# Reshaping an antibody interface against HypA

An aspartate on a surface loop, flanked by valine, threonine and proline, marked the site on the hydrogenase maturation factor HypA from a candidate division Zixibacteria bacterium. Nearby helices contributed hydrophobic side chains and glutamates. The binder was an antibody Fv, numbered here sequentially along each chain. All structures and binding effects below were inferred by computation, and none was observed experimentally.

Target sequence: MHELRIAESIVEISLKEIERQNLTGVRAIGVKIGALAGVNADSLLFGFEAITVDTPLAGVRLEIEEVPVKGKCHACKKDFEIKEFIFICPHCYSSDIEISQGQELDIAYIETD

Starting antibody: VH: EVKLLESGPGLVAPSESLSITCTISGFSLTLYGVSWIRQPPGKGLEWLGVIKYDGKTEFNSLFKSRLSITRDNSKSQVFLEMDSLQTDDTAMYYCAKGYLGRPMDYWGQGTSVTVSS VL: EIVMTQSPKFMSTSIGDRVNITCKATQNVSNYLTWYQQKPGQSPQALIFLISNRLTGVPARFTGSGSGTDFTLTINNVKSEDLADYFCLQVNQYPLTFGSGTKLEIK

Folding the sequences together gives this model.
């Protein structure tokens, strides 16, 4: 499961940070996930809960922010949101598009008491 | 890179005690638990117990009266002690990174223990 | 304690065959079922965790299925390197308990 590998990454990074800073009372971990990453939020939540049992992260909430896909047209220089995986500029119909966001897989915060 | 290595006495006389050391690298004992497993020659796997990230232990009820699991976090070592060994305690002894909810996905190579006079 | 019973205890098969190994728990173990392979002279190696999730490097011909108390490891297109003992493990509750084991032999 793709989401289990992502969950493992989140757990490893978070546990290393908790140890490095001697954090206690961790309540939540915030992550940003781009819509292009192909990540199902419910599956990621399930995987995170399953692999954090009997660790310092047991019972910790995983808070997911989905980041929408955005592109920049190289022909007309306009920015737009990419919907339904249609990689065509809606202004000039060029296919010469740079993806500017929507591929994120970042830990944004660790919340403590 | 996660590694575990068992070091034990090889041969133990009946009724004596067994001490095995598991030396760990690539992960912190304060974050992850370590289990002990044994395998008698030609037989299946028996989970013996675990020392968890917080230092608490759980034991297989069959062995609980004879087992002690301790650790030294500063040396990255976990210790298995077993009392009153008999010939049917002859087995390969393993330590593994593993606990509740997770597979034991990293194992040591094992150390052979023979109980014989 | 949760007892894990494997079937069959011994199986002889031919290269290219499909093999099913079953594991039954005396209590519901939720999704916390892992499969191990142990080749002769080696430590056990994890194949599949959380019923159906292959670990890195595990061939796609190994699949896991089941739920609750009944679980199956399927080996499609058996190869000579699949000669091993196979074990299930429940990690739902302490004590952790292994299945009785299945010896797979290749004809």
């Amino acid at each position: 499961m793709h989401e289990l590998r992502i969950a493992e990454s989140i757990v490893e990074i978070s546990l290393k940070e908790i140890e490095r800073q001697n954090l206690t009372g961790v309540r939540a971990i915030g992550v940003k996930i781009g819509a292009l990453a192909g990540v199902n939020a419910d599956s990621l939540l399930f995987g995170f809960e399953a692999i954090t049992v009997d660790t310092p992260l047991a019972g910790v909430r995983l808070e997911i922010e989905e980041v929408p896909v955005k592109g920049k047209c190289h022909a007309c220089k306009k920015d737009f949101e990419i919907k339904e995986f249609i990689f065509i500029c809606p202004h000039c119909y060029s296919s010469d598009i740079e993806i500017s966001q929507g591929q994120e897989l970042d830990i944004a915060y660790i919340e403590t008491d | 890179e996660v590694k575990l290595l068992e070091s034990g006495p090889g041969l133990v006389a009946p009724s004596e005690s067994l001490s095995i050391t598991c030396t760990i690298s690539g992960f912190s004992l304060t974050l992850y638990g370590v289990s002990w497993i044994r395998q008698p020659p030609g037989k299946g796997l028996e989970w013996l117990g675990v020392i968890k990230y917080d230092g608490k232990t759980e034991f297989n009820s069959l062995f609980k009266s004879r087992l002690s699991i301790t650790r030294d976090n500063s040396k990255s070592q976990v210790f298995l002690e077993m009392d009153s060994l008999q010939t049917d305690d002859t087995a390969m002894y393993y330590c593994a990174k593993g606990y509740l909810g997770r597979p034991m996905d990293y194992w040591g190579q094992g150390t052979s223990v023979t109980v014989s006079s | 304690e949760i007892v894990m019973t494997q079937s069959p205890k011994f199986m002889s098969t031919s290269i290219g065959d499909r093999v099913n190994i079953t594991c039954k728990a005396t209590q519901n173990v939720s999704n916390y079922l892992t499969w191990y392979q142990q080749k002769p002279g080696q430590s056990p190696q994890a194949l599949i965790f959380l019923i159906s999730n292959r670990l890195t490097g595990v061939p796609a011909r190994f699949t896991g299925s089941g739920s609750g108390t009944d679980f199956t490891l399927t080996i499609n297109n058996v190869k000579s390197e699949d000669l091993a003992d196979y074990f299930c493990l429940q990690v739902n509750q302490y004590p952790l308990t292994f299945g009785s084991g299945t010896k797979l032999e290749i004809k």

## 1. Serine in place of light-chain Val91

The first mutant put a small polar residue in CDR-L3, where valine had no steady contact with HypA. Predicted affinity stayed about level, and the starting design remained the running best. Serine found no partner either, and packing lost elsewhere, against target Phe46, Ile51 and Asp54, carried no evident cost.

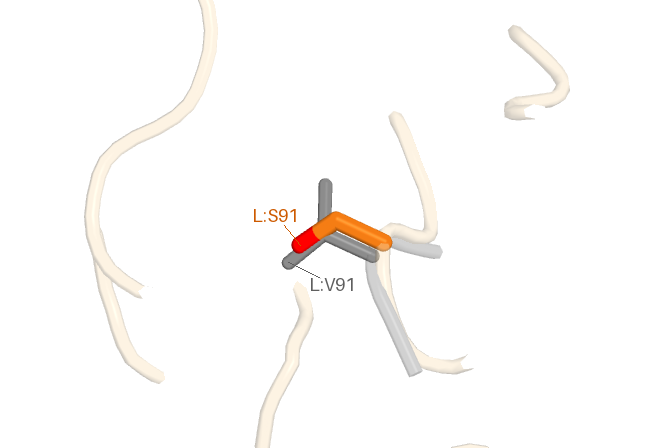
Serine (orange) in place of light-chain Val91 (gray), with no target residue (blue in the close-ups) near enough to be drawn. In every panel, a dashed line is a polar contact in that particular model; the text goes by what most predictions agree on, which may be fewer bonds.

## 2. Isoleucine in place of light-chain Asn31

This CDR-L1 asparagine lay against target Phe46. With isoleucine, predicted affinity rose, and the mutant became the running best. The new side chain met the same ring, while light-chain Leu50 lost contact with target Ala50. A hydrophobic neighbor may have suited the ring in this particular pose, although the contacts alone did not explain the gain.

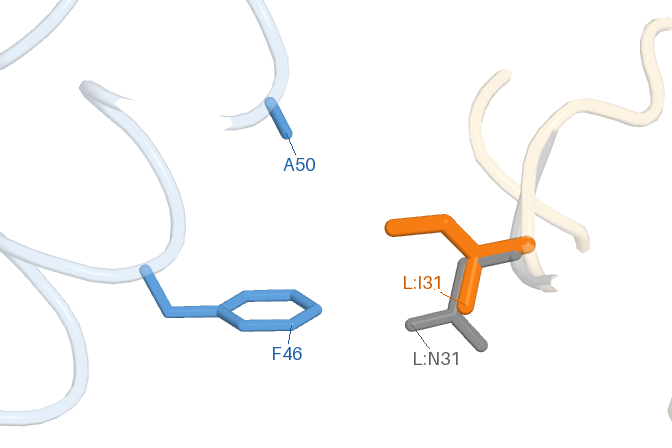
Isoleucine in place of light-chain Asn31, beside target Phe46 and Ala50.

## 3. Phenylalanine in place of light-chain Leu55

An aromatic ring replaced a CDR-L2 leucine that had no lasting contact with the target. The change was computed to be neutral and was not kept. Phenylalanine also stayed out of the interface, but heavy-chain contacts appeared with target Glu8, Val11 and Glu12. These may have offset contacts lost at target Glu19, Phe46 and Ile51.

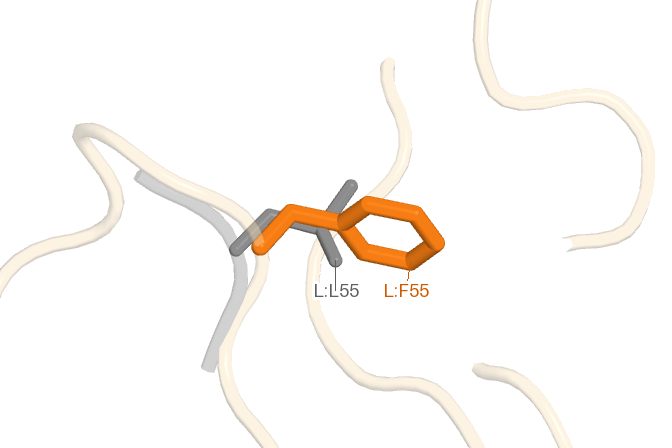
Phenylalanine in place of light-chain Leu55, with the old binder laid onto the new pose and no target residue in range.

## 4. Phenylalanine in place of light-chain Tyr32

This change removed the hydroxyl from a CDR-L1 tyrosine resting on target Ala50. The mutant came out behind in the prediction, so tyrosine stayed. The ring still touched Ala50, and hydrogen bonds even formed elsewhere, to target Arg5 and Glu12. The hydroxyl seemed to matter, but the contacts did not reveal why.

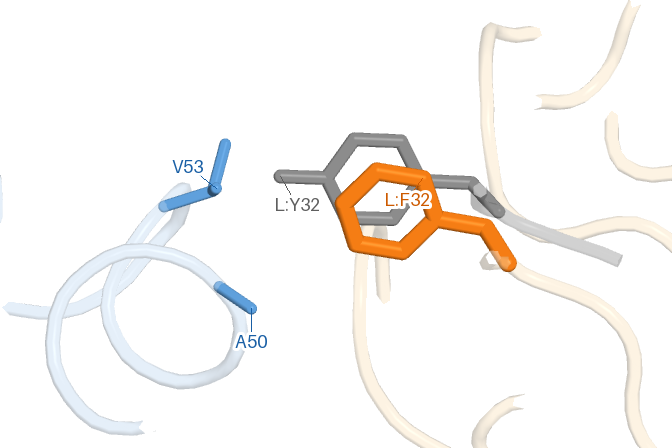
Phenylalanine in place of light-chain Tyr32, near target Ala50 and Val53.

## 5. Phenylalanine in place of heavy-chain Tyr99

In CDR-H3, the same exchange altered a tyrosine that leaned on target Thr55. It was expected neither to help nor to hurt, and the running best stood. Phenylalanine only grazed target Val53, Asp54 and Thr55, while neighboring residues lost packing against target Ile51 and Asp54. This particular arrangement of CDR-H3 contacts was apparently dispensable.

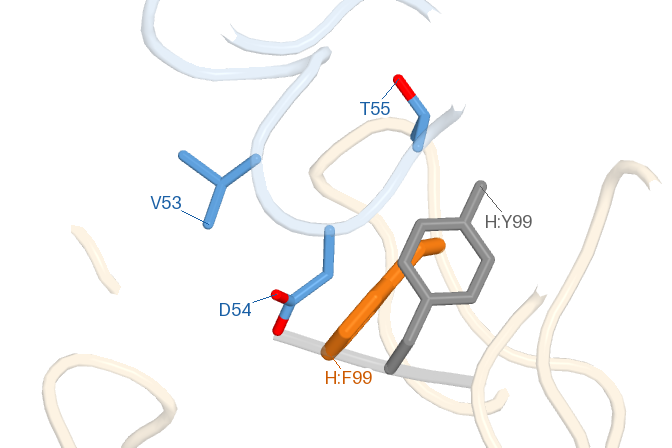
Phenylalanine in place of heavy-chain Tyr99, near target Val53, Asp54 and Thr55, with the old binder laid onto the new pose.

## 6. Glutamate in place of heavy-chain Tyr53

The tyrosine at this CDR-H2 position lay across target Asp54, Thr55 and Pro56. Predicted affinity fell sharply with glutamate, and the change was discarded. The mutant could not be placed on HypA with confidence, leaving its contacts unknown. Plausibly, it both lost a broad packing surface and brought a negative charge toward Asp54, though one mutant could not separate these effects.

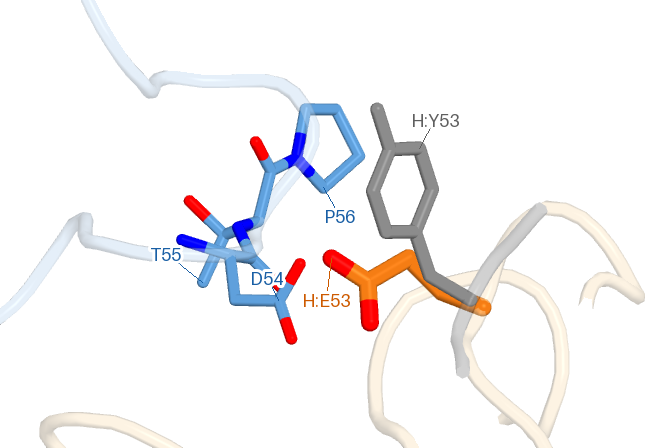
Glutamate in place of heavy-chain Tyr53, with the mutant laid onto the earlier pose beside target Asp54, Thr55 and Pro56.

## 7. Histidine in place of heavy-chain Arg102

In the running best, this CDR-H3 arginine formed a salt bridge with target Glu8 and touched target Ile51. Histidine was predicted to destabilize the complex and was dropped. It held no steady contact, and heavy-chain Asp105 now sat close to the like-charged Glu8. Shorter and mostly uncharged, histidine probably could not serve this acidic surface, despite new light-chain packing against target Met1 and Ile51.

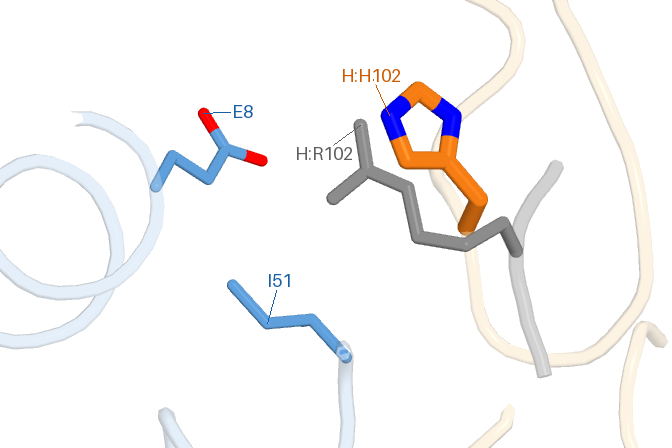
Histidine in place of heavy-chain Arg102, with target Glu8 and Ile51.

## 8. Phenylalanine in place of light-chain Tyr94

Here a CDR-L3 tyrosine was hydrogen-bonded to target Asp54. The phenylalanine mutant came out about even in the prediction and was not adopted. Without a hydroxyl, the ring lost the bond and merely brushed the aspartate. The bond may have been worth little, as often happens when water can satisfy the same polar groups.

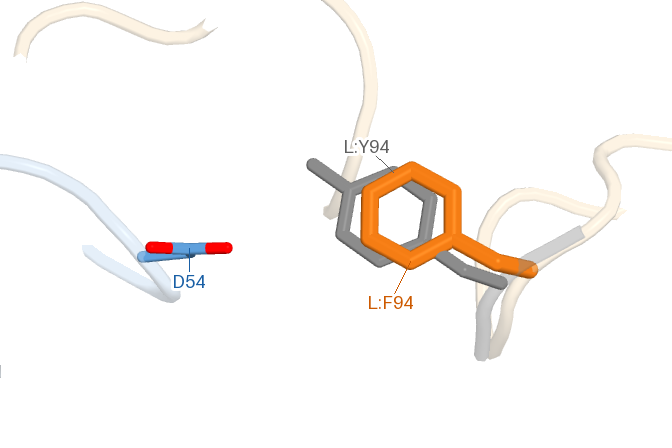
Phenylalanine in place of light-chain Tyr94, next to target Asp54.

## 9. Proline in place of heavy-chain Gly98

The most constrained residue replaced the most flexible one, at a CDR-H3 position with no steady target contact. The change was computed to be favorable and joined light-chain Ile31 in the running best.

Proline itself did not engage HypA, but its neighbors changed partners. Heavy-chain Tyr99 left target Thr55, and heavy-chain Leu100 moved from target Val53 and Asp54 to Glu8 and Ile51. Heavy-chain Gly101 gained a backbone-to-backbone hydrogen bond with target Ile51. Proline likely acted indirectly, by favoring a loop shape that fitted the site.

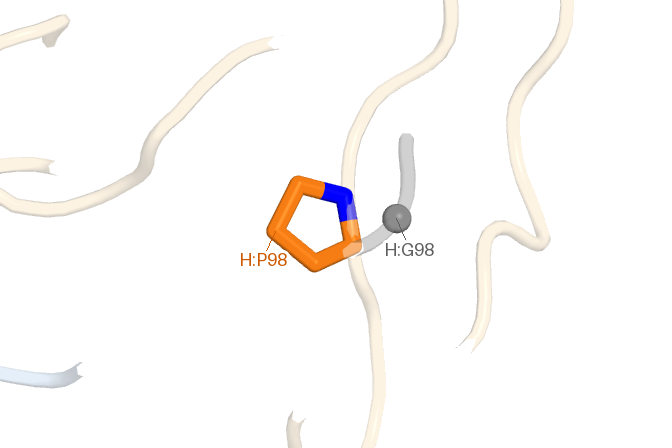
Proline in place of heavy-chain Gly98, with no target residue close enough to show.

## 10. Arginine in place of heavy-chain Glu58

This mutant reversed the charge of a CDR-H2 residue that had no regular partner on HypA. Predicted affinity hardly moved, and glutamate was retained. Arginine made no steady contact, and the rest of the interface was unchanged. The position was probably too far from the target's acidic groups for its charge to matter.

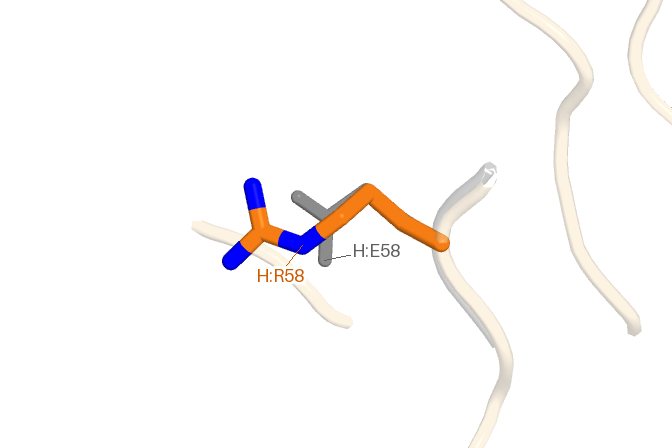
Arginine in place of heavy-chain Glu58, with no target residue within drawing distance.

## 11. Arginine in place of heavy-chain Gly101

A long side chain was added to the CDR-H3 glycine whose backbone bonded to that of target Ile51. The change was expected to hurt, and glycine stayed. Arginine preserved that bond, added another to the backbone of target Ala50 and lay against target Val53. However, heavy-chain Arg102 lost Val53 and light-chain Leu50 lost Ala50. The newcomer may have displaced its neighbors, or strained a backbone shape suited to glycine.

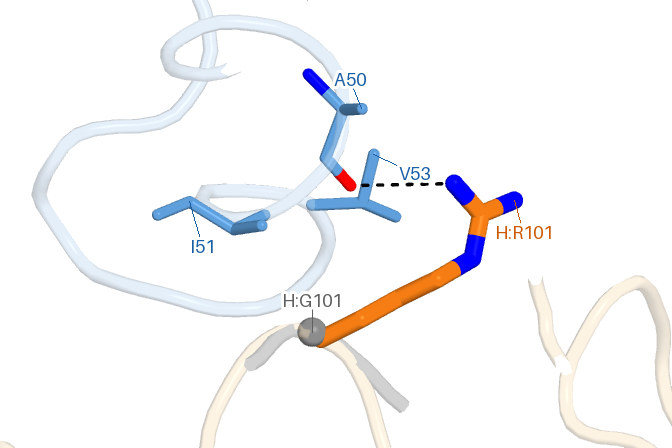
Arginine in place of heavy-chain Gly101, among target Ala50, Ile51 and Val53.

## 12. Isoleucine in place of heavy-chain Lys52

This CDR-H2 lysine rested against target Asp54. Replacing it was computed to make little difference, so the running best was unchanged. Isoleucine touched the same aspartate, and light-chain Tyr94 added packing there. The lysine's positive charge therefore seemed unnecessary, even beside an acidic residue.

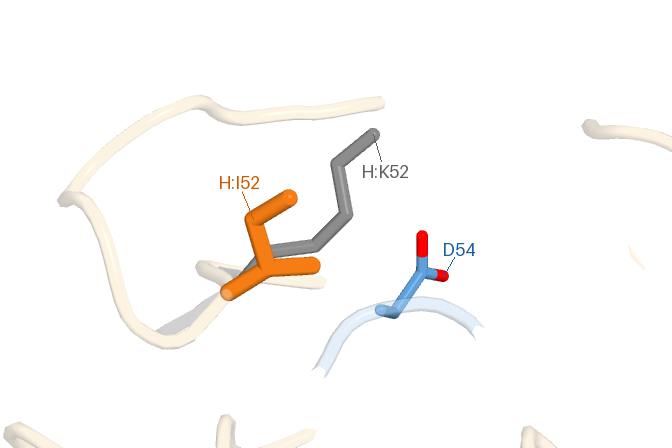
Isoleucine in place of heavy-chain Lys52, alongside target Asp54.

## 13. Arginine in place of heavy-chain Tyr32

In CDR-H1, the tyrosine sat against target Leu15. Arginine was predicted neither to stabilize nor to destabilize the complex and was not carried forward. It gave up the leucine and formed a salt bridge with target Glu12, apparently trading hydrophobic packing for a charge pair of similar worth.

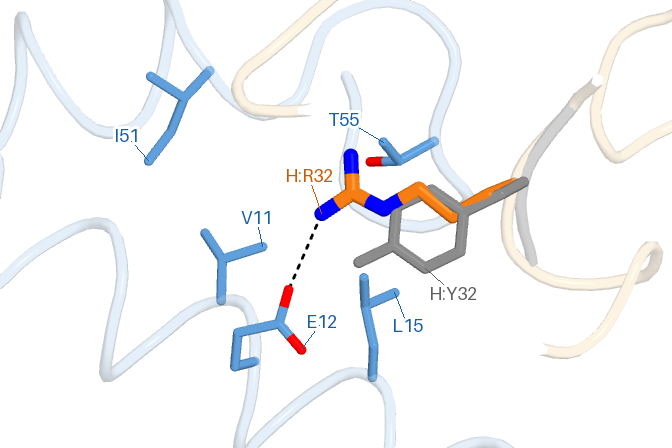
Arginine in place of heavy-chain Tyr32, with target Val11, Glu12, Leu15, Ile51 and Thr55.

## 14. Valine in place of light-chain Leu50

This change shortened a CDR-L2 side chain that spanned target Leu4 and Ala50. The prediction put the mutant level with the running best, which kept its leucine. Valine reached only Leu4. Elsewhere, heavy-chain Lys52 gained a salt bridge to target Asp54, and heavy-chain Ser28 lost its hydrogen bond to target Glu19, so gains and losses may have balanced.

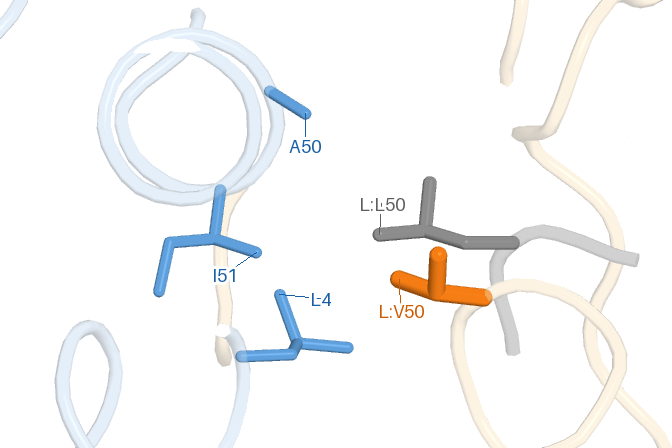
Valine in place of light-chain Leu50, near target Leu4, Ala50 and Ile51.

## 15. Aspartate in place of heavy-chain Arg102

In the proline-containing CDR-H3, this arginine lay against target Val53 and Asp54 and formed a salt bridge with the latter. Aspartate was computed to be unfavorable and was rejected. It found no steady partner, and heavy-chain Gly101 lost its bond to target Ile51, although the loop gained contacts with target Val11 and Glu12. Together with the histidine mutant, this suggested a need for length and positive charge.

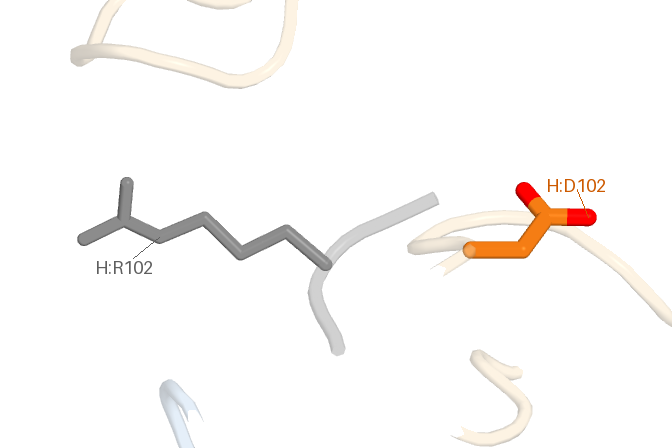
Aspartate in place of heavy-chain Arg102, with the old binder laid onto the new pose and no target residue near enough to draw.

## 16. Asparagine in place of light-chain Ile31

The original residue returned to CDR-L1, where isoleucine had been touching target Phe46. Predicted affinity was essentially unchanged, and the running best kept isoleucine. Asparagine also met the ring, while light-chain Asn53 bonded to the backbone of target Met1 and light-chain Tyr94 added packing against target Asp54. Isoleucine's earlier advantage seemed to depend on context, since it was no longer evident with heavy-chain Pro98 present.

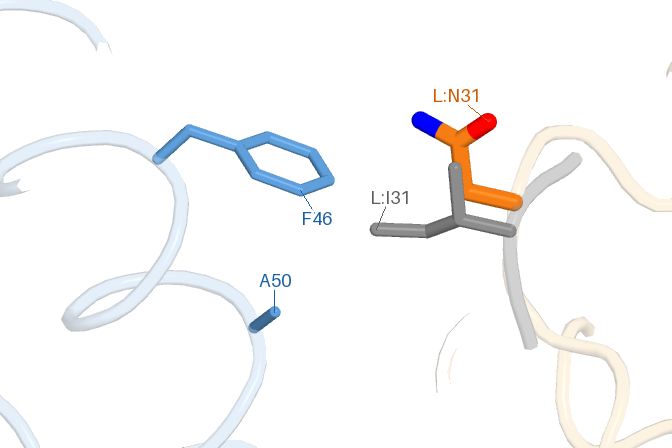
Asparagine in place of light-chain Ile31, beside target Phe46 and Ala50.

## What the predictions favored

The best design overall carried isoleucine in place of light-chain Asn31 and proline in place of heavy-chain Gly98. It came out ahead of the starting antibody in the prediction, and its interface was modelled with moderate confidence.

Final antibody: VH: EVKLLESGPGLVAPSESLSITCTISGFSLTLYGVSWIRQPPGKGLEWLGVIKYDGKTEFNSLFKSRLSITRDNSKSQVFLEMDSLQTDDTAMYYCAKPYLGRPMDYWGQGTSVTVSS VL: EIVMTQSPKFMSTSIGDRVNITCKATQNVSIYLTWYQQKPGQSPQALIFLISNRLTGVPARFTGSGSGTDFTLTINNVKSEDLADYFCLQVNQYPLTFGSGTKLEIK

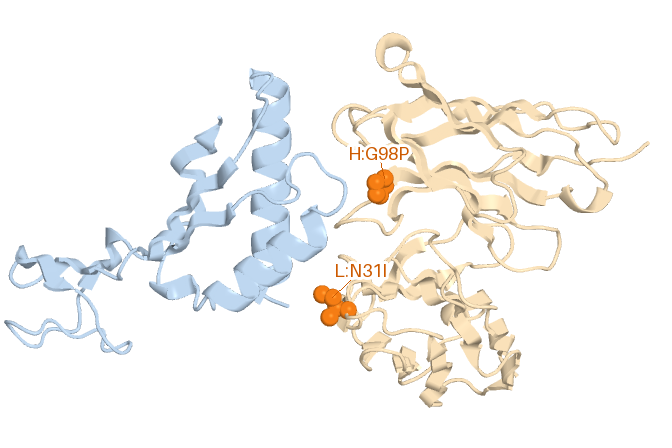
The whole final complex, with HypA in pale blue, the antibody in pale orange and the changed side chains as orange spheres.

At the target loop from Val53 to Pro56, the predictions favored a broad aromatic side chain, heavy-chain Tyr53, and a long positive one, heavy-chain Arg102. In CDR-H3 they preferred proline at position 98 and glycine at 101, a pairing that accompanied a backbone bond to target Ile51. On the hydrophobic patch of target Leu4, Phe46 and Ala50, they favored light-chain Tyr32 with its hydroxyl intact. They accepted leucine or valine at light-chain position 50 and, once the proline was present, isoleucine or asparagine at light-chain position 31. Heavy-chain positions 32 and 52 and light-chain position 94 also touched the target, yet each tolerated the alternative tried.

The predictions argued against acidic residues at heavy-chain positions 53 and 102, histidine at heavy-chain position 102, and phenylalanine at light-chain position 32. They also disfavored a bulky arginine at heavy-chain position 101, even though it made new contacts of its own.